The target was the ribonuclease P protein component from Bacillota.

Target sequence: MNKDQTLRNNKEFRYVYDKGKSFANKYIVMFFIKNELGFNRVGFSTTKKLGNSVVRNKFKRRMKESYRLNKDKFKQGYDIVFLSRPSAKDIDYKSIESAILHLGKISKLLIKG

Starting nanobody, numbered sequentially along the chain: EVQLVESGGGVVQPGGSLRLSCAASGFTEDLLYFSWVRQAPGKGPEWVSSIILLVDITLYADSVKGRFTISRDNSKNTLYLQMNSLRPEDTALYYCARDSGDDSGEPSRGYFDHSSQGTLVTVSS

Here is the predicted structure of the unmutated complex.
């Protein structure tokens, strides 16, 4: 993903937390709000309860890769934060990808068709 | 099952301070939001403040920013609301609420159709 397509600082994350909507499943919470850019910016965060820094960074990379491979399925024009939950500690990549796509579905951010 | 008991309300002059407490029993590790909601006489519920527990981020309604501080004590499962510079429009019944994040609808940052009593704050000039 291009640098312009990522949320980069605490202010951008906090705005999405503060003003956005949230949807959750067992493994991941998604926060989102409409932006005025015409494209999505996406941030990835992990709870400290997920594990040590190695575990958290690996999970972030897997969430990033999952979104990158599926970004064309998402509607554009949103700032989005994906946040891991503690129950996600040991799930595999396919479960991470399924959780992200499920959040897209229930939040109505997936493109139909 | 989580049960919530509010306390710390009372009658105070404008400009005064109060500290509300919310004791939670029945800890759940999946809790997403812990919140304060208030309802003034004859009005609908108004969200006041939340903590997003997974990231320990505090959020405030614009009407209370800079005057109210939400906090928690994990060792006691207790949520607090420090209310400073109180105004007559802060008069309301205050509730705490939880949200596990398994909700498939709009984020609710709080629910109080539960039978909890709340704690009354009266700010009178």
């Amino acid at each position: 993903m291009n640098k312009d397509q990522t949320l980069r600082n605490n202010k951008e994350f906090r705005y999405v937390y503060d003003k956005g909507k949230s949807f959750a499943n067992k493994y991941i919470v998604m926060f989102f709000i409409k932006n005025e850019l015409g494209f999505n910016r996406v941030g990835f965060s992990t709870t400290k309860k997920l594990g040590n820094s190695v575990v958290r960074n690996k999970f972030k990379r897997r969430m990033k890769e999952s979104y990158r491979l599926n970004k064309d399925k998402f509607k554009q024009g949103y700032d989005i934060v994906f946040l891991s939950r503690p129950s996600a500690k040991d799930i595999d990549y396919k479960s991470i990808e399924s959780a992200i796509l499920h959040l897209g579905k229930i939040s109505k951010l997936l493109i139909k068709g | 099952e989580v049960q919530l008991v509010e306390s710390g309300g009372g009658v105070v002059q404008p400009g005064g301070s109060l500290r509300l407490s919310c004791a939670a029993s029945g800890f759940t590790e999946d809790l997403l939001y812990f919140s304060w909601v208030r309802q003034a006489p004859g009005k609908g519920p108004e969200w006041v403040s939340s903590i997003i527990l997974l990231v320990d981020i505090t959020l405030y309604a614009d009407s209370v920013k800079g005057r109210f501080t939400i906090s928690r004590d994990n060792s006691k499962n207790t949520l607090y609301l420090q209310m400073n510079s109180l105004r007559p429009e802060d008069t309301a019944l205050y509730y705490c609420a939880r949200d596990s994040g398994d909700d498939s609808g709009e984020p609710s940052r709080g629910y109080f159709d539960h039978s909890s009593q709340g704690t009354l704050v009266t700010v009178s000039s």

All structures and binding outcomes described here were computed, and none was measured.

## Mutant 1: L59I+E106A

In the starting binder, Leu59 rested against target Tyr17 and Asp18, while Glu106 had no steady contact. The L59I+E106A mutant was predicted to be a stronger binder and became the parent sequence. Ile59 kept only the Asp18 contact, Ala106 grazed target Ser22 and Phe23, and binder Pro107 settled onto that phenylalanine. This added packing may have helped, but neither mutation was tested alone.

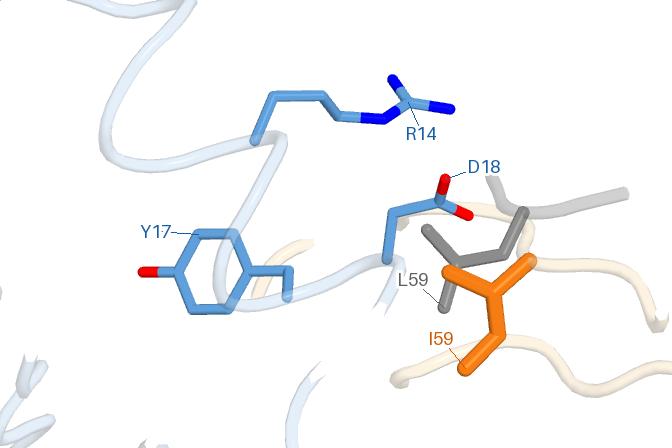
L59I beside target Arg14, Tyr17 and Asp18, with the old side chain gray, the new one orange and target residues blue. In every panel, a dashed line is a polar contact in that particular model; the text goes by what most predictions agree on, which may be fewer bonds.

## Mutant 2: D102P+G105D

Binder Asp102 formed a salt bridge with target Arg85, and Gly105 brushed target Phe23 and Ile106. The D102P+G105D form was predicted to grip less tightly than the parent sequence and was dropped. Asp105 added no contacts and Pro102 hardly reached Arg85, so the lost charge pair was a plausible cause.

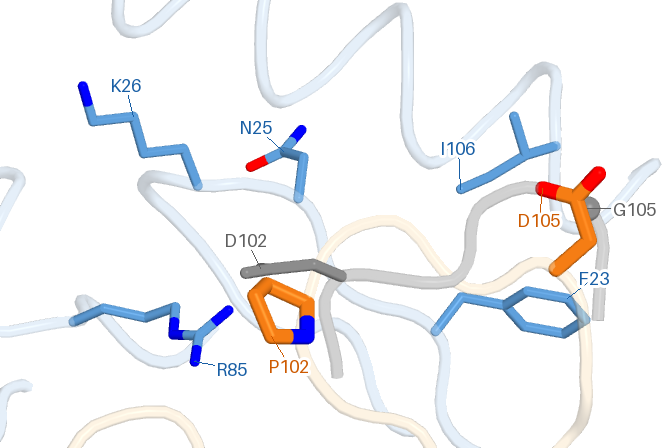
D102P+G105D with target Phe23, Arg85 and Ile106.

## Mutant 3: Y33K+S108W

Binder Tyr33 and Ser108 both hydrogen-bonded to target Ser22, the latter backbone to backbone. The modelled Y33K+S108W complex was far looser than that of the parent sequence, which was retained. No reliable binding arrangement emerged, so contacts could not show which mutation was responsible.

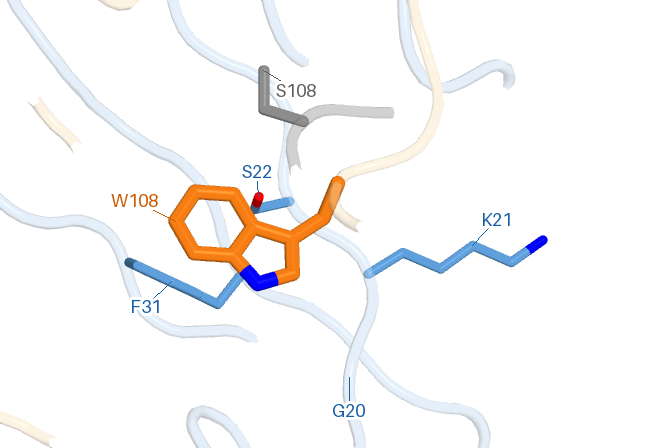
S108W overlaid on the parent pose, near target Gly20, Lys21, Ser22 and Phe31.

## Mutant 4: I59L+P107R

Binder Ile59 lay against target Asp18, and Pro107 against target Phe23. The I59L+P107R form performed better in the prediction and became the parent sequence.

The restored Leu59 still touched Asp18. Arg107 lay along target Ser22, Phe23 and Ala24 and made backbone hydrogen bonds to Ser22. Nearby, binder Gly101 gained a backbone hydrogen bond to target Arg85, and Ser104 met target Asn25. Proline lacks a backbone NH, so replacing it probably helped the loop pair with the target strand, although I59L may also have contributed.

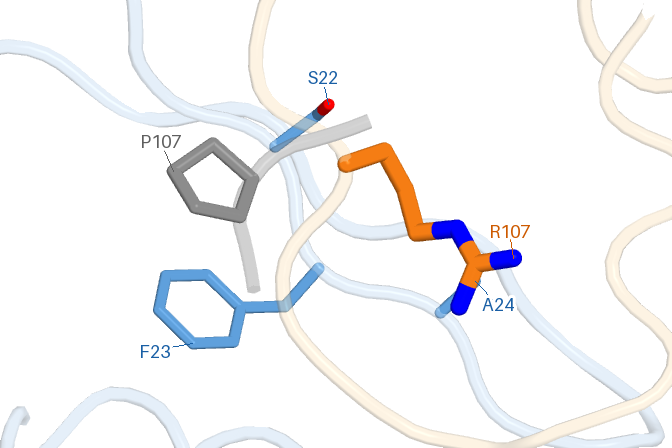
P107R with target Ser22, Phe23 and Ala24, the old binder overlaid on the new pose.

## Mutant 5: D103I+G105K

Binder Asp103 skimmed target Ala24, with which Gly105 shared a backbone hydrogen bond. D103I+G105K was predicted to bind more loosely and was set aside. Both new residues made only glancing contacts. The Ala24 bond disappeared, as did the links from binder Asp62 and Ser100 to target Lys19 and Arg85, and these losses together may explain the decline.

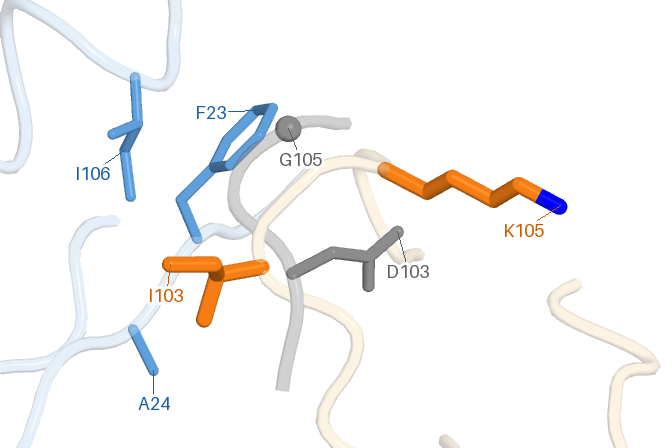
D103I+G105K with target Phe23, Ala24 and Ile106, the old binder overlaid on the new pose.

## Mutant 6: L54F+S100I

Binder Leu54 nestled among target Thr47, Leu83, Arg85 and Pro86, and the Ser100 backbone bonded to that arginine. Predicted affinity for L54F+S100I went down, so the parent sequence stayed. Both positions kept their partners, and binder Asp30 even gained polar contacts. However, binder Ile52 and Val55 left target Tyr17, and Leu32 left target Arg85. The larger ring may have displaced its hydrophobic neighbours.

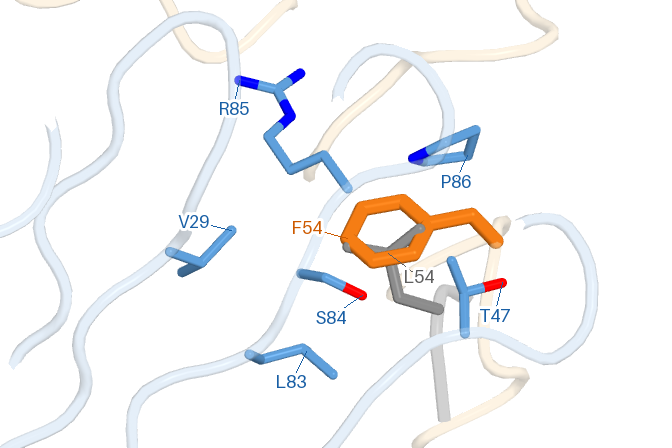
L54F among target Thr47, Leu83, Arg85 and Pro86.

## Mutant 7: I52M+L54K

Binder Ile52 sat against the rings of target Tyr17 and Phe31, while Leu54 covered the patch around target Leu83. I52M+L54K was predicted to be a much weaker binder than the parent sequence and was discarded. It could not be placed confidently on the target. Burying a charged lysine against largely nonpolar groups was one possible cause.

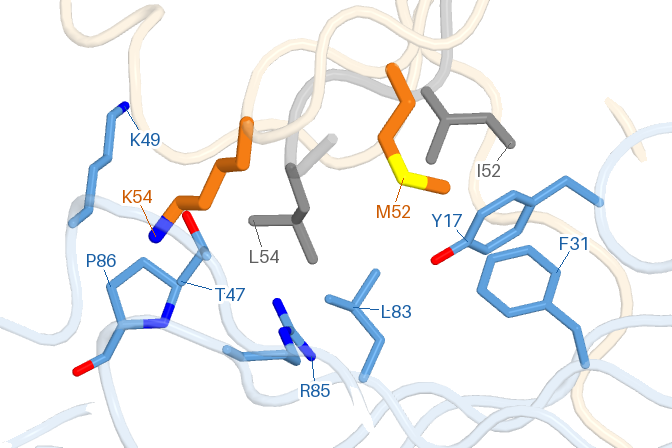
I52M+L54K overlaid on the parent pose, with target Tyr17, Phe31, Thr47 and Leu83.

## Mutant 8: L32I+A106E

Binder Leu32 contacted target Val29 and Arg85, and Ala106 contacted target Phe23. The L32I+A106E form was predicted to grip more tightly and became the parent sequence. Both new residues kept the same partners. Elsewhere, binder Arg109 gained a hydrogen bond to the target Tyr17 backbone, while binder Leu54 and Ile57 lost some packing. Isoleucine's branching may have fitted better beside Val29, but the contacts did not clearly explain the gain.

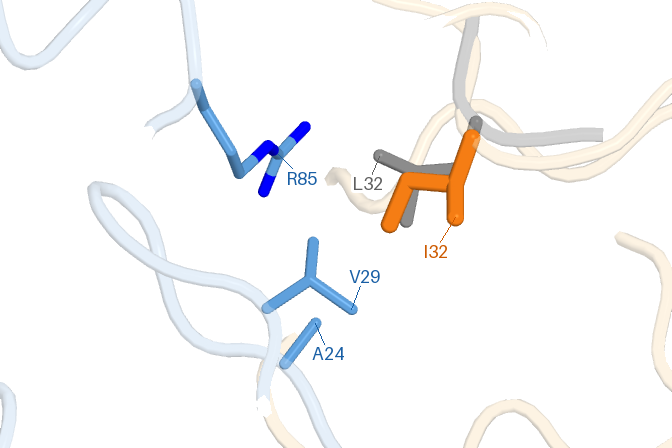
L32I with target Ala24, Val29 and Arg85.

## Mutant 9: G105E+E106A

Binder Gly105 bonded to the target Ala24 backbone, and Glu106 leaned on target Phe23. The G105E+E106A complex was predicted to be about as tight as that of the parent sequence, which was kept. Ala106 still met Phe23, but Glu105 lost the backbone bond. A new salt bridge from binder Arg109 to target Asp18 may have offset this and other losses.

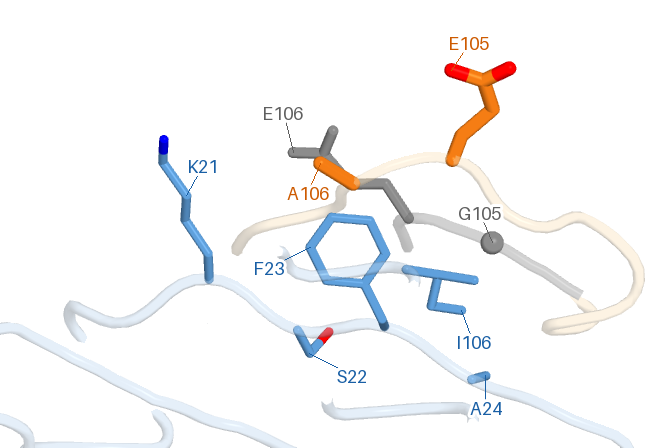
G105E+E106A with target Ser22, Phe23 and Ala24.

## Mutant 10: I52Y+G101D

Binder Ile52 touched target Tyr17 and Phe31, and the Gly101 backbone bonded to target Arg85. The I52Y+G101D form performed far worse in the prediction and was dropped. Tyr52 kept both aromatic partners and bonded to the Tyr17 backbone, but Asp101 found no stable contact. Binder Tyr33 and Ser100 also lost their hydrogen bonds, suggesting that added bulk at either site disturbed the surrounding fit.

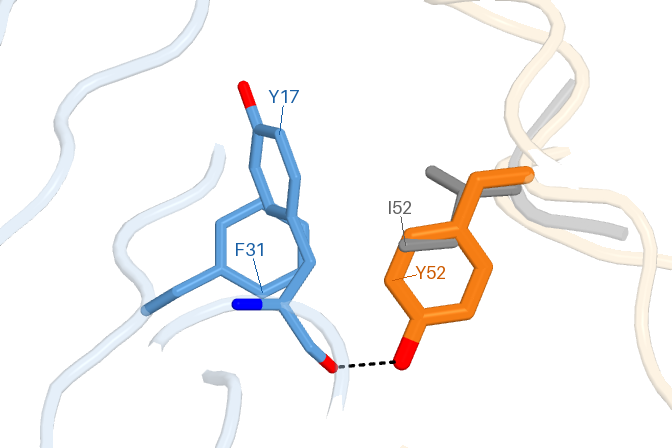
I52Y with target Tyr17 and Phe31.

## Mutant 11: I52E+T58N

Binder Ile52 faced the same aromatic pair, and the Thr58 backbone bonded to target Arg14. I52E+T58N was predicted to bind far more loosely and was not kept. No dependable pose was found. A carboxylate is costly to strip of water beside nonpolar rings, which made Glu52 the likelier cause, though it was not tested alone.

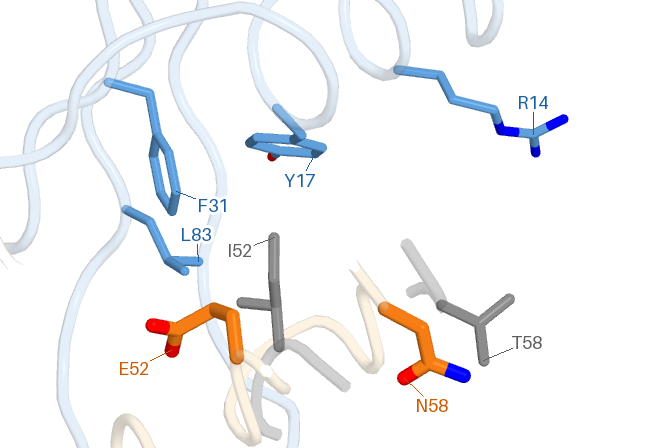
I52E+T58N with target Arg14, Tyr17, Phe31 and Leu83.

## Mutant 12: I32A+R109F

Binder Ile32 pressed against target Val29 and Arg85, while Arg109 bonded to the backbone of target Tyr17 and Asp18. Predicted affinity for I32A+R109F fell sharply, leaving the parent sequence unchanged. The mutant's placement was uncertain. Alanine fills less space and phenylalanine's ring cannot replace arginine's hydrogen bonds, so either could have hurt.

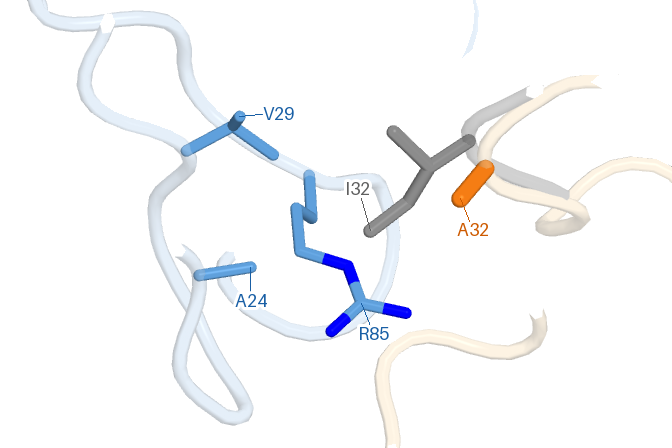
I32A overlaid on the parent pose, with target Ala24, Val29 and Arg85.

## Mutant 13: I32Y+I57M

Binder Ile32 met target Val29 and Arg85, and Ile57 met target Tyr17. I32Y+I57M was a far weaker predicted binder and was discarded. Met57 added contact with target Arg14. Tyr32 kept Val29, reached target Phe31 and hydrogen-bonded to target Ser22, while binder Tyr33 lost its own bond to that serine. The new ring may have crowded out its neighbour.

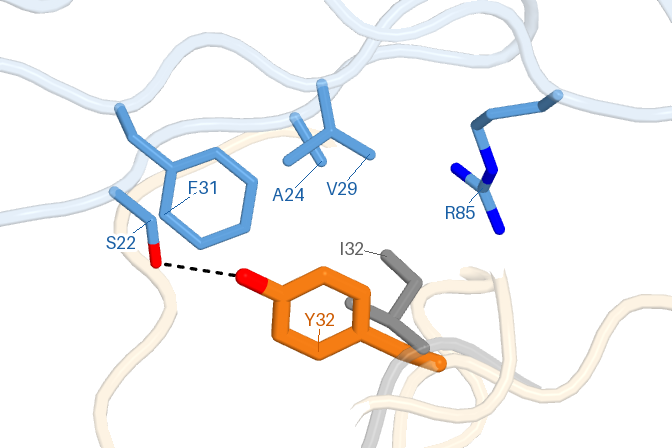
I32Y with target Ser22, Val29, Phe31 and Arg85.

## Mutant 14: I32E+E106Q

Binder Ile32 again began against target Val29 and Arg85, with Glu106 on target Phe23. The I32E+E106Q form was predicted to grip much less tightly and was set aside. Gln106 preserved its contact, whereas Glu32 traded its packing for a salt bridge with Arg85. Binder Tyr33, Asp62 and Lys65 also lost polar links. The new charge pairing apparently could not repay those losses.

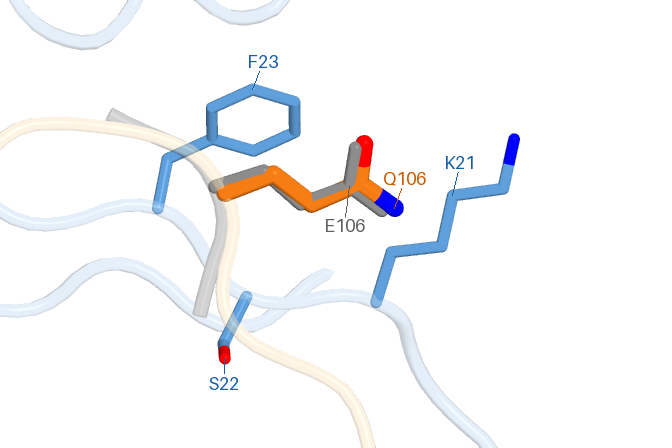
E106Q with target Lys21, Ser22 and Phe23.

## Mutant 15: I52K+R109K

Binder Ile52 lay on target Tyr17 and Phe31, and Arg109 held the target backbone at Tyr17 and Asp18. The modelled I52K+R109K complex was far looser, so the parent sequence remained. The binder shifted: Lys52 bonded to the Tyr17 backbone but abandoned both rings, and Lys109 had no lasting contact. Lysine seemingly replaced neither isoleucine's nonpolar surface nor arginine's hydrogen-bonding geometry.

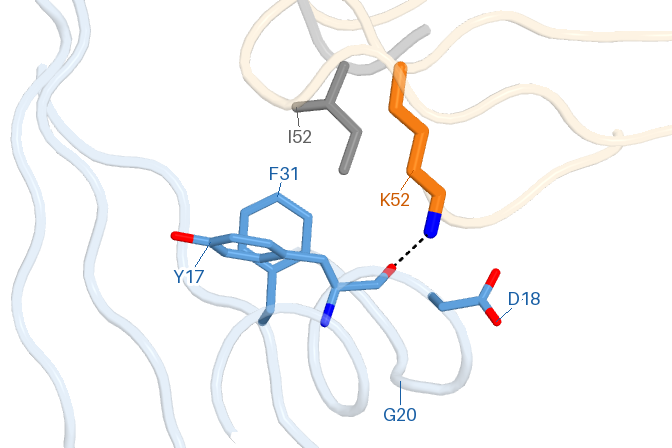
I52K with target Tyr17, Asp18, Gly20 and Phe31.

## Mutant 16: I32S+V55K

Binder Ile32 covered target Val29 and Arg85, while Val55 touched target Tyr17 and Leu83. The I32S+V55K form was predicted to perform far worse and was dropped. It yielded no trustworthy pose to inspect. Both mutations put polar groups where hydrophobic ones had packed, a plausible reason for the loss.

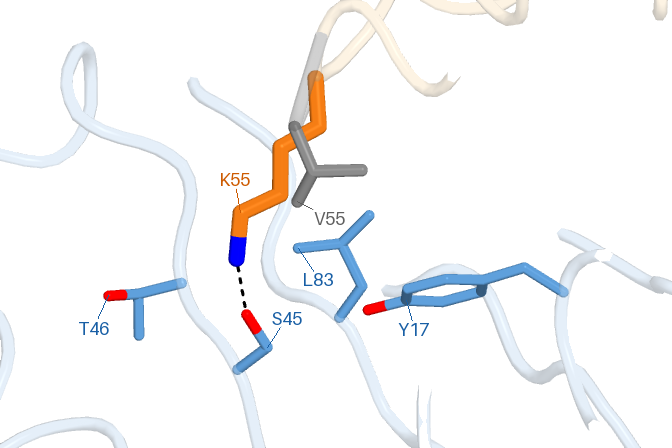
V55K with target Tyr17, Ser45, Thr46 and Leu83.

## Mutant 17: L54T+I57L

Binder Leu54 contacted target Thr47, Leu83 and Pro86, and Ile57 rested on target Tyr17. L54T+I57L was predicted to bind much more loosely and was not kept. Thr54 retained the backbone bond to Thr47 but no longer reached Pro86, while Leu57 added target Arg14. Binder Asp62 and Lys65 lost their salt bridges. Threonine may have underfilled its site, although an effect of Leu57 could not be excluded.

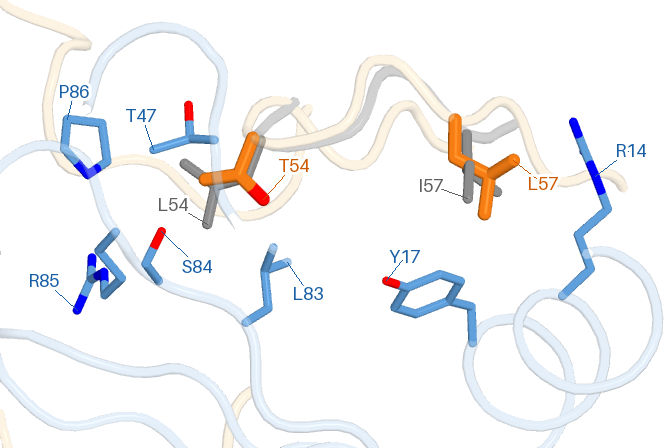
L54T+I57L with target Arg14, Tyr17, Thr47, Leu83 and Pro86.

## What the predictions favored

Mutant 8 was the best overall, with a confidently modelled interface and far better predicted binding than the start. Because positions 59 and 106 had reverted, its net change was L32I+P107R.

Final sequence: EVQLVESGGGVVQPGGSLRLSCAASGFTEDLIYFSWVRQAPGKGPEWVSSIILLVDITLYADSVKGRFTISRDNSKNTLYLQMNSLRPEDTALYYCARDSGDDSGERSRGYFDHSSQGTLVTVSS

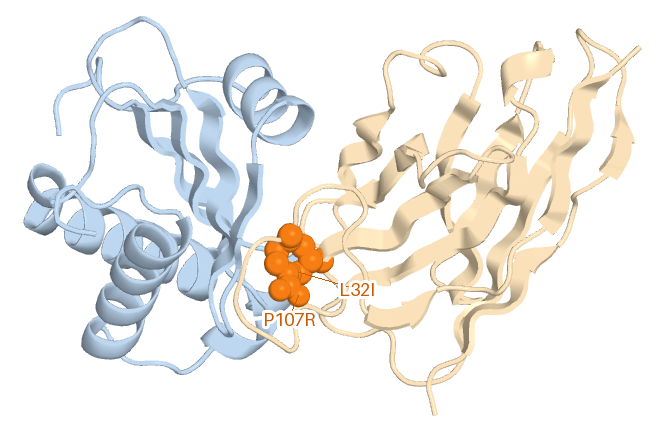
The final complex, with the target pale blue, the binder pale orange and side chains that differ from the start as orange spheres.

The predictions favored a core of branched aliphatic binder residues: Ile32 on target Val29 and Arg85, Ile52 on target Tyr17 and Phe31, Leu54 on target Thr47, Leu83 and Pro86, and Val55 and Ile57 around target Tyr17.

Around that core, they favored binder Arg107 paired with the target strand at Ser22, Tyr33 bonded to the same serine, and Arg109 holding the target backbone at Tyr17 and Asp18. Binder backbone groups at 30, 100 and 101 engaged target Arg85, while binder Asp62 and Lys65 paired with target Lys19 and Asp18. Binder positions 59 and 106 appeared more forgiving.

The changes to avoid, by these predictions, were charged, small or bulky aromatic side chains in the core, even when they added a hydrogen bond or salt bridge. Mutants replacing binder Tyr33, Asp102 or Arg109 also fared worse. Since all mutations came in pairs, the evidence was firmest at binder positions 32, 52 and 54, where several mutants pointed the same way.